# Nanobody substitutions against an RNA recognition motif

The target is an RNA recognition motif, with this sequence: MQENNKLYVGNLPYTIDDDALANLFAGIEGVEVAEAKVIIDKFSGRSKGFGFVTVANDEMAQVAITAMNGKEVEGREIVVNIAKPMTNRDDRRPSGGGRQNYGRTYR

The starting nanobody, numbered sequentially along its chain, is: QVQLVESGGGLVQAGGSLRLSCTASGYGFSIYDMAWYRQAPGKERELVAAISSDGRADYADSVKGRFTISRDNTKNTVSLQMDSLKPEDTAVYYCNADALNRAVYSYNDFWGQGTQVTVSS

Computed backbone of the complex, before any changes:
Amino acid sequence: MQENNKLYVGNLPYTIDDDALANLFAGIEGVEVAEAKVIIDKFSGRSKGFGFVTVANDEMAQVAITAMNGKEVEGREIVVNIAKPMTNRDDRRPSGGGRQNYGRTYR
Amino acid sequence: QVQLVESGGGLVQAGGSLRLSCTASGYGFSIYDMAWYRQAPGKERELVAAISSDGRADYADSVKGRFTISRDNTKNTVSLQMDSLKPEDTAVYYCNADALNRAVYSYNDFWGQGTQVTVSS
């Protein structure tokens, strides 16, 4: 089951790596960081300026957003929001996968 | 949601050439950054070449001047021309596509199944 415990963290200073990102959020009282990953530009090998932090649960994610969204880090105002999977629409079953087929019905 | 299928691998003599192809199915190919990675037995997967959605290419130092990446957005393909092949180029080559959806703050990357390239001396 998908929880809302993964955070997008944007507008990061390019100096922030995975460990620094994890430490940034681990410093928040009441927040447990499970994973932190800065997304790397394939062309330069440098940070793309954003990453993701997974915390232990969705309550901690809200605490982290409240503490960190809009906070200035090394001269940059970072953005923190709930991250969601890239999908078309996955909260509904696809149509056309029904249980009956009229003209060639089988089961 | 993008499915990637590689082709063009095989066995080739040192000094020879191969052209790898990766065909993408699904929506939005033109917004993806595309790349080729490779993994030799007992080694970590490494970036070989990348091409941005707007056509900017870059290469690992070990393949510069020998490999050329290109993309064709009308055919949803990315290709890797590999010339002057060496035994150390032997690896499984993987096609990769990634993009950030800023509407929902979702980052996804997709990988192909891989195609074997073997360069004999």

All structures and changes in binding described here are computed, and none has been measured in the laboratory.

## R to K at position 56, L to I at position 100

With K in CDR2 and I in CDR3, predicted affinity falls. In the starting design, binder R56 grazes target F43, while L100 rests against target Y8 and F50. The variant cannot be placed reliably. I branches closer to the backbone than L and may fit those rings less well, but either substitution could be responsible. The starting design remains the baseline.

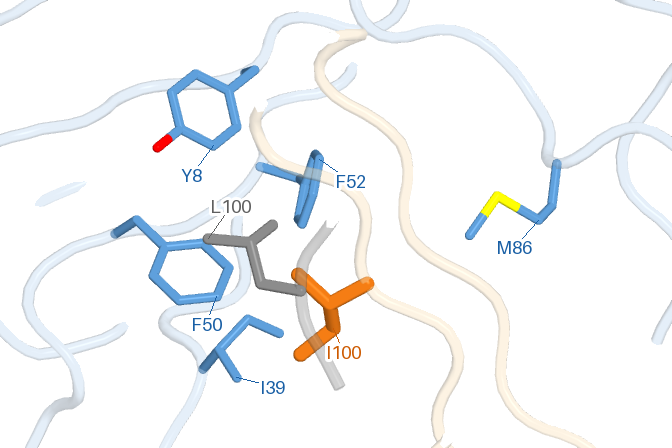
L to I at position 100 near target Y8, F50 and F52, with the old side chain gray, the new one orange and target residues blue. Dashes in these pictures mark polar contacts in a single prediction; the text goes by what most predictions agree on, which may be fewer bonds.

## S to N at position 52, L to D at position 100, N to S at position 101

These three substitutions give a predicted loss and are discarded. Binder S52, L100 and N101 originally meet target F43, the Y8 and F50 pair, and M86, respectively. No dependable pose remains. Burying a carboxylate against aromatic rings is usually costly, which makes D100 a plausible, though unisolated, cause.

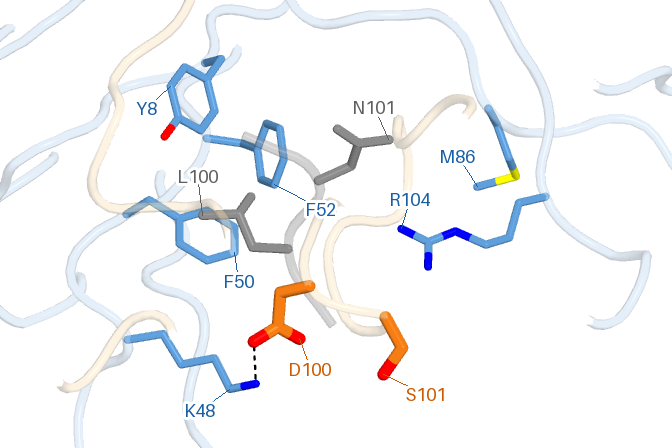
L to D at position 100 and N to S at position 101, with target Y8, F50, F52 and M86.

## V to T at position 104

Placing T at this CDR3 position improves predicted binding. Binder V104 forms a backbone-to-backbone hydrogen bond with target K84. T keeps that bond and, in a shifted pose, also packs against K84. Exchanging a methyl for a hydroxyl preserves the shape and may better suit a charged neighbor. This design becomes the baseline.

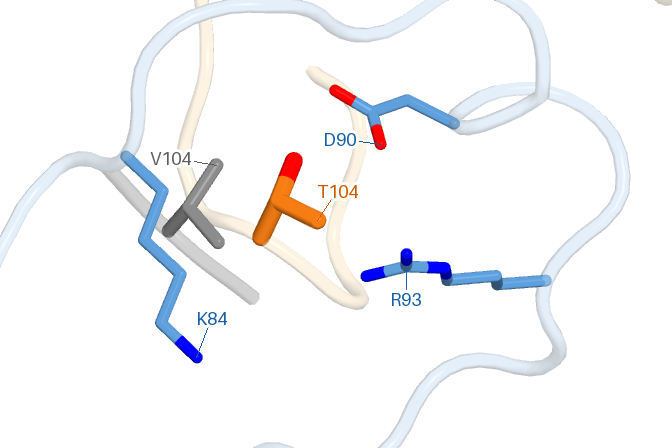
V to T at position 104 near target K84, with the old binder laid onto the new pose.

## D to V at position 58, T to D at position 104, S to Q at position 106

The design carrying V58, D104 and Q106 is a better predicted binder. Binder V58 lies against target F43 as D did, but offers the ring a nonpolar surface. D104 retains the backbone bond and packing with target K84. Q106 brushes target P85 as well as the K84 and M86 that S reached. The pose moves, and binder N108 leaves target M86. The credit cannot be divided, and all three substitutions enter the baseline.

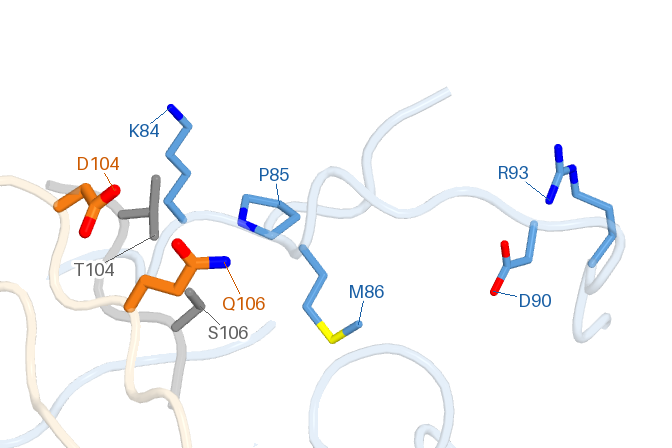
T to D at position 104 and S to Q at position 106, beside target K84, P85 and M86.

## I to R at position 31, L to F at position 100, D to T at position 104

Predicted binding is essentially unchanged by this combination. Binder position 31, in CDR1, makes no lasting contact as I or R. Despite a shift in pose, F100 meets target Y8 and F50 as L did, and T104 keeps the contacts with target K84. The larger ring evidently fits, although opposing effects could be cancelling. The baseline stays.

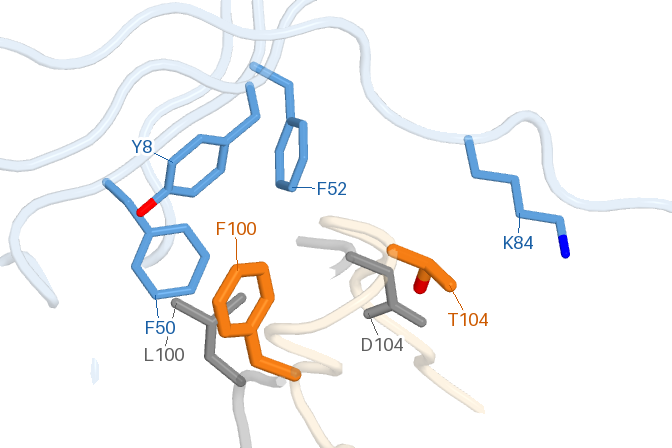
D to T at position 104 and L to F at position 100, with target K84, Y8, F50 and F52.

## D to K at position 104, Y to W at position 105, Y to K at position 107

Predicted affinity falls sharply with these three CDR3 substitutions, and they are dropped. In the baseline, binder Y105 lies against target Y8, N81 and A83 and hydrogen-bonds to N81, while Y107 covers target I39, F50 and F52. The variant has no trustworthy pose. K104 may repel target K84, W105 may be too bulky, and K107 brings charge to a hydrophobic patch.

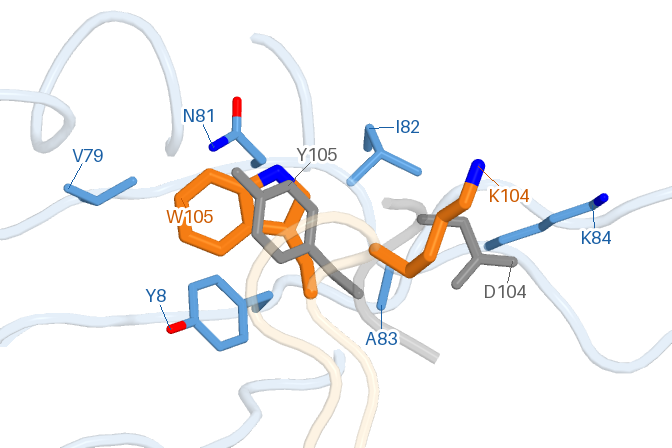
Y to W at position 105 and D to K at position 104, laid onto the earlier pose near target Y8, N81, A83 and K84.

## D to R at position 98

This single charge reversal in CDR3 causes a large predicted loss. Binder D98 forms salt bridges with target K42 and K48, and with R the complex is no longer modelled convincingly. A long, positive side chain facing two lysines probably replaces attraction with repulsion and crowding. D98 is retained.

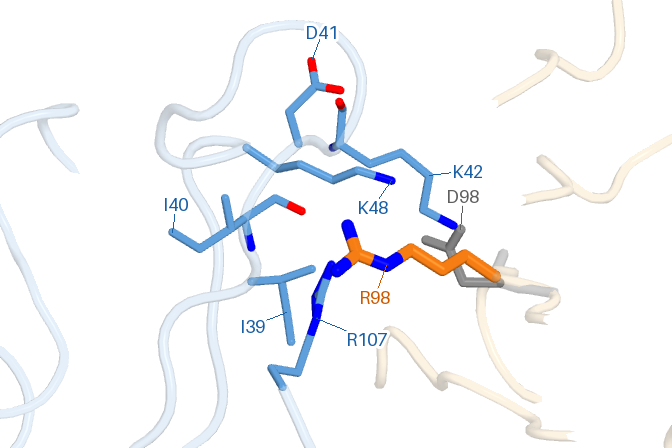
D to R at position 98, laid onto the earlier pose near target K42 and K48.

## A to M at position 35, Y to V at position 105

Together, M35 and V105 make a much poorer predicted binder, with no settled pose. Binder A35, in CDR1, sits against target K42, where M may lack room. V105 has neither the ring that meets target Y8 and A83 nor the hydroxyl available to target N81. Either could explain the result, and neither is kept.

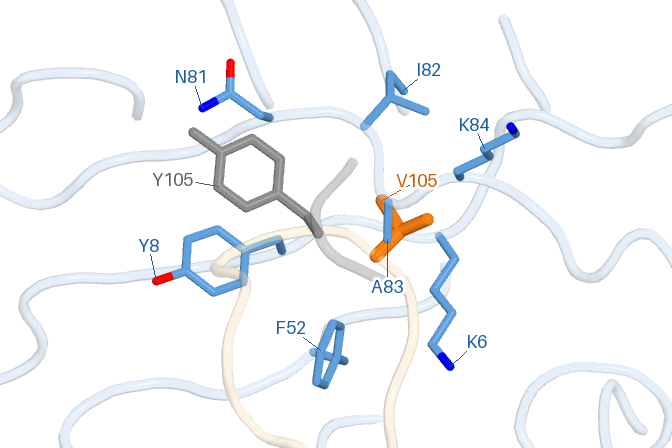
Y to V at position 105, laid onto the earlier pose near target Y8, N81 and A83.

## Y to V at position 105, Y to L at position 107

Replacing both binder tyrosines with aliphatic residues greatly reduces predicted binding. Their rings together span target Y8, I39, F50, F52, N81 and A83, and without them the binder's placement is uncertain. Hydrophobicity alone seems insufficient here, perhaps because the surface needs broad, flat partners. Both tyrosines stay in the baseline.

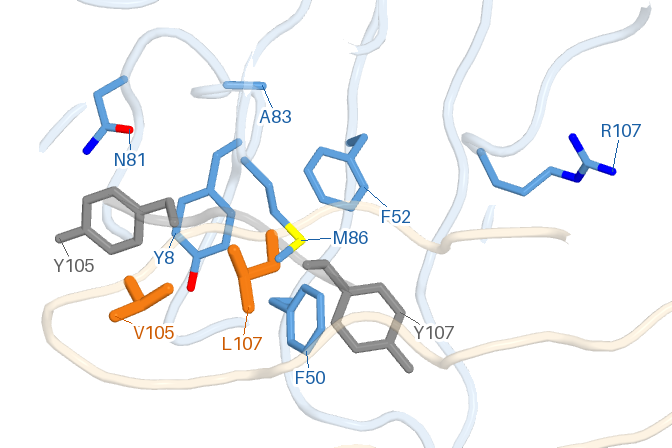
Y to V at position 105 and Y to L at position 107, with target Y8, F50, F52, N81 and A83.

## L to F at position 100, N to Q at position 101, D to T at position 104

This CDR3 combination leaves predicted affinity about level. Binder F100 again meets target Y8 and F50, T104 holds target K84, and position 101 has no persistent partner as N or Q. As the pose shifts, binder D98 loses its salt bridge with target K48, suggesting that this bridge is dispensable. The baseline is unchanged.

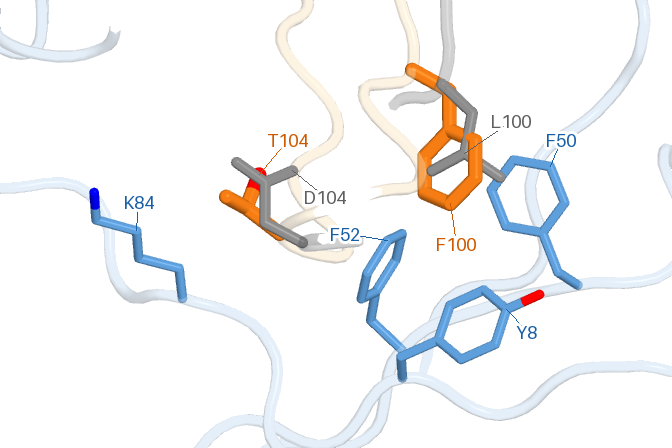
L to F at position 100 and D to T at position 104, near target Y8, F50, F52 and K84.

## V to G at position 58, L to Y at position 100

A large predicted loss follows from G58 and Y100, and both are set aside. No reliable pose is available to explain it. G removes the binder side chain that meets target F43 and may loosen CDR2. Y100 adds a hydroxyl to the tolerated F, which could be awkward to bury beside target Y8 and F50.

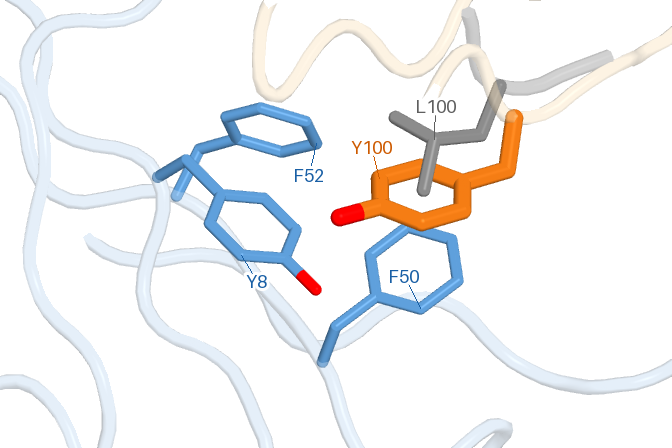
L to Y at position 100, laid onto the earlier pose near target Y8, F50 and F52.

## L to N at position 100

With N100 as the only substitution, predicted affinity drops steeply. Binder L100 lies on target Y8 and F50, whereas the variant finds no convincing placement. N is close to L in size but polar, so the result suggests that these rings need a nonpolar partner. The substitution is discarded.

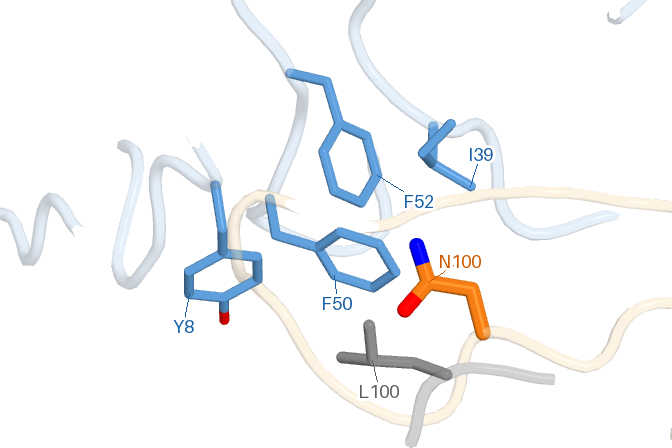
L to N at position 100, laid onto the earlier pose near target Y8, I39, F50 and F52.

## A to E at position 35, A to Y at position 50, I to M at position 51

The design with E35, Y50 and M51 is a far poorer predicted binder and is not carried forward. Binder A35 meets target K42, A50 meets both K42 and F43, and I51 only skims F43. The new pose is unresolved. Although E could pair with a lysine, enlarging both alanines may fill the space this target loop occupies.

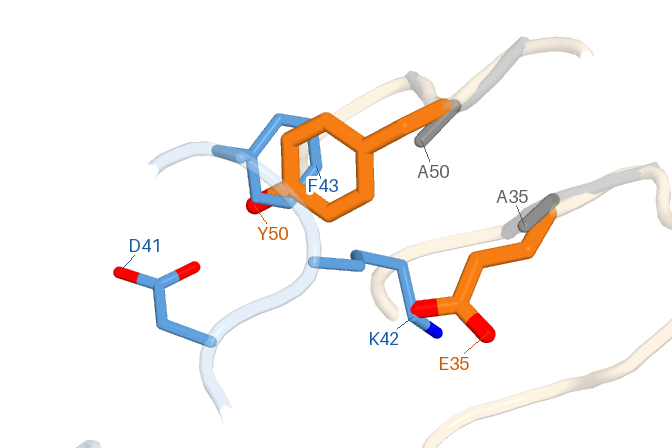
A to Y at position 50 and A to E at position 35, laid onto the earlier pose near target K42 and F43.

## D to E at position 33, Q to K at position 106

Predicted binding is strongly reduced by E33 and K106, leaving no dependable pose. Binder D33 touches target F43 and forms a salt bridge with target K48, and the longer E may misplace that charge. Q106 lightly contacts target K84, P85 and M86, so K could meet repulsion from K84. The causes cannot be separated, and the baseline stands.

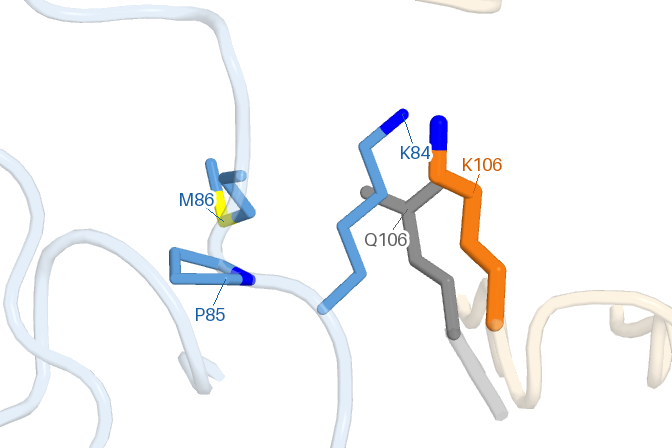
Q to K at position 106, laid onto the earlier pose near target K84, P85 and M86.

## Y to W at position 107

W107 brings no clear predicted gain or loss. It keeps the tyrosine's contacts with target I39, F50 and F52 and also reaches target K48. The pose shifts, and the bridge from binder D98 to K48 disappears, possibly offsetting the added contact. The site accepts a larger aromatic, but Y remains in the baseline.

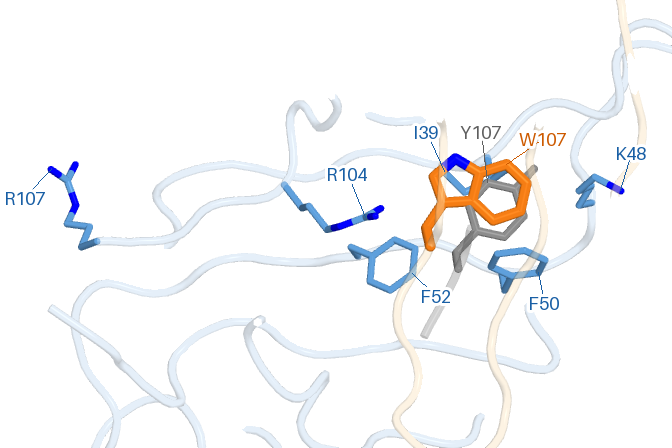
Y to W at position 107, among target I39, K48, F50 and F52.

## A to S at position 99, L to F at position 100

Predicted affinity rises with S99 and F100. Binder position 99 has no consistent target contact before or after, while F100 extends beyond target Y8 and F50 to F52. In the shifted pose, binder D104 gains a salt bridge with target K84, Q106 hydrogen-bonds to target T87, and Q1 meets target N88. Binder D98 releases target K48, and Y107 leaves target F50.

Earlier F100 designs, which carried T104, showed no gain. The ring may therefore help only alongside D104, or S99 may influence the loop's shape. Both substitutions join the baseline.

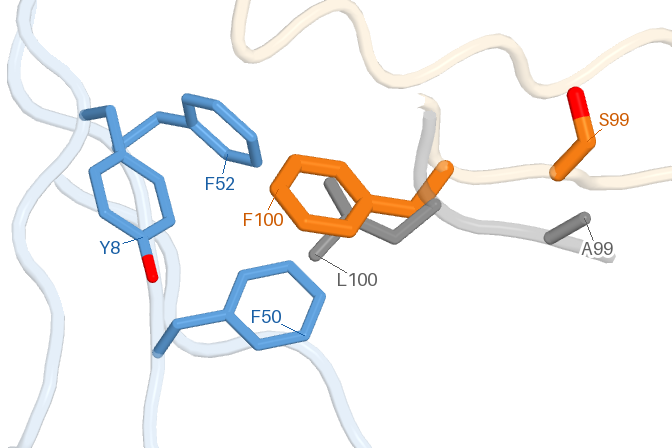
L to F at position 100 and A to S at position 99, near target Y8, F50 and F52.

## D to T at position 104

Returning to T, this time alone, produces a predicted loss. Binder T104 keeps the backbone bond and packing with target K84 but cannot form the salt bridge. The pose also moves: binder Q106 and N108 lose hydrogen bonds to target T87, and Q1 leaves target N88, although Q106 now rests on target M86. The negative charge appears to help hold this stretch of CDR3, so D104 stays.

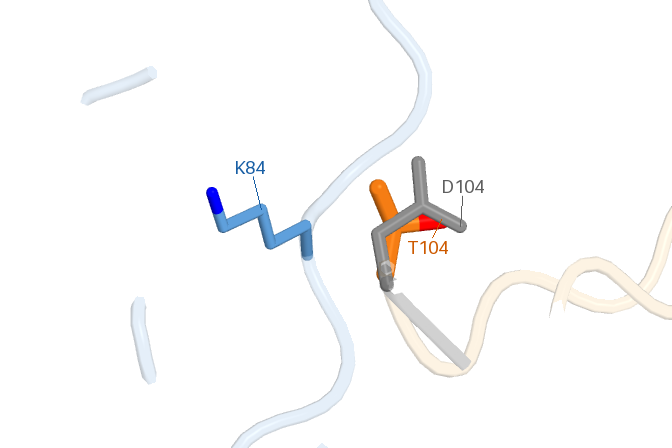
D to T at position 104, beside target K84.

## R to L at position 56, N to Q at position 101, D to N at position 109

This set makes a poorer predicted binder. Binder R56 now packs against target F43, which L only grazes. Position 101 still lacks a steady partner, and position 109 trades a faint contact with target M86 for one with D90. In the altered pose, binder N108 and F110 meet target M86, but D104 loses its bridge to target K84, and Q106 loses its hold on K84 and T87. These losses may explain the result, though no single substitution can be blamed. The baseline is retained.

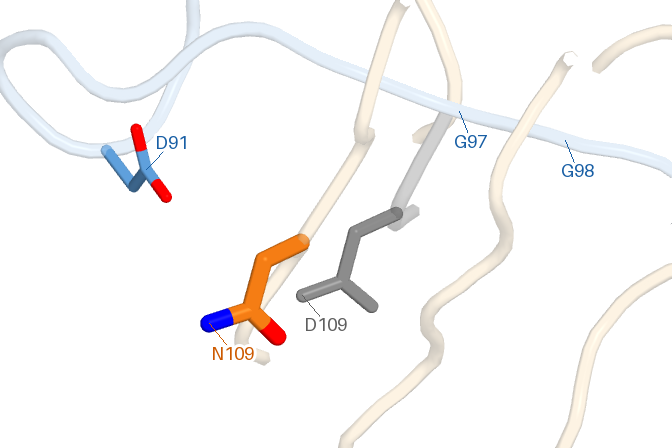
D to N at position 109, with target D91, G97 and G98.

## The final design

The best design is the one that introduced S99 and F100, and it also carries V58, D104 and Q106. It is a much better predicted binder than the start, with moderate confidence in the modelled interface.

Its sequence is: QVQLVESGGGLVQAGGSLRLSCTASGYGFSIYDMAWYRQAPGKERELVAAISSDGRAVYADSVKGRFTISRDNTKNTVSLQMDSLKPEDTAVYYCNADSFNRADYQYNDFWGQGTQVTVSS

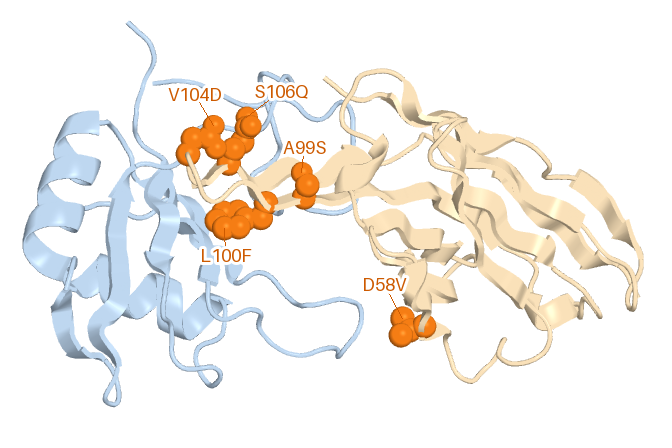
The final complex, with the target pale blue, the binder pale orange and side chains that differ from the start as orange spheres.

## What this target wants from a binder

The predictions favor nonpolar and aromatic CDR3 side chains over target Y8, I39, F50 and F52. Binder position 100 accepts L or F, with F in the best design, and fares badly with polar N. Position 107 accepts Y or W, and Y105 covers target Y8, N81 and A83. Every design that replaces Y105, or removes the ring at 107, shows a large predicted loss, though always with other substitutions present.

They also favor acidic partners for the target's lysines: binder D98 for K42 and, alongside S99 and F100, D104 for K84. Positive charge at 98 is to be avoided, and is suspect at 104 and 106. Polar Q106 and N108 add hydrogen bonds to target T87.

Around target K42 and F43, the predictions favor keeping binder A35 and A50 small, with D33, S52, R56 and V58 lying against the F43 ring and N96 hydrogen-bonding to K42. The evidence for this region comes mostly from combined substitutions, so it is less firm than that for positions 98, 100 and 104.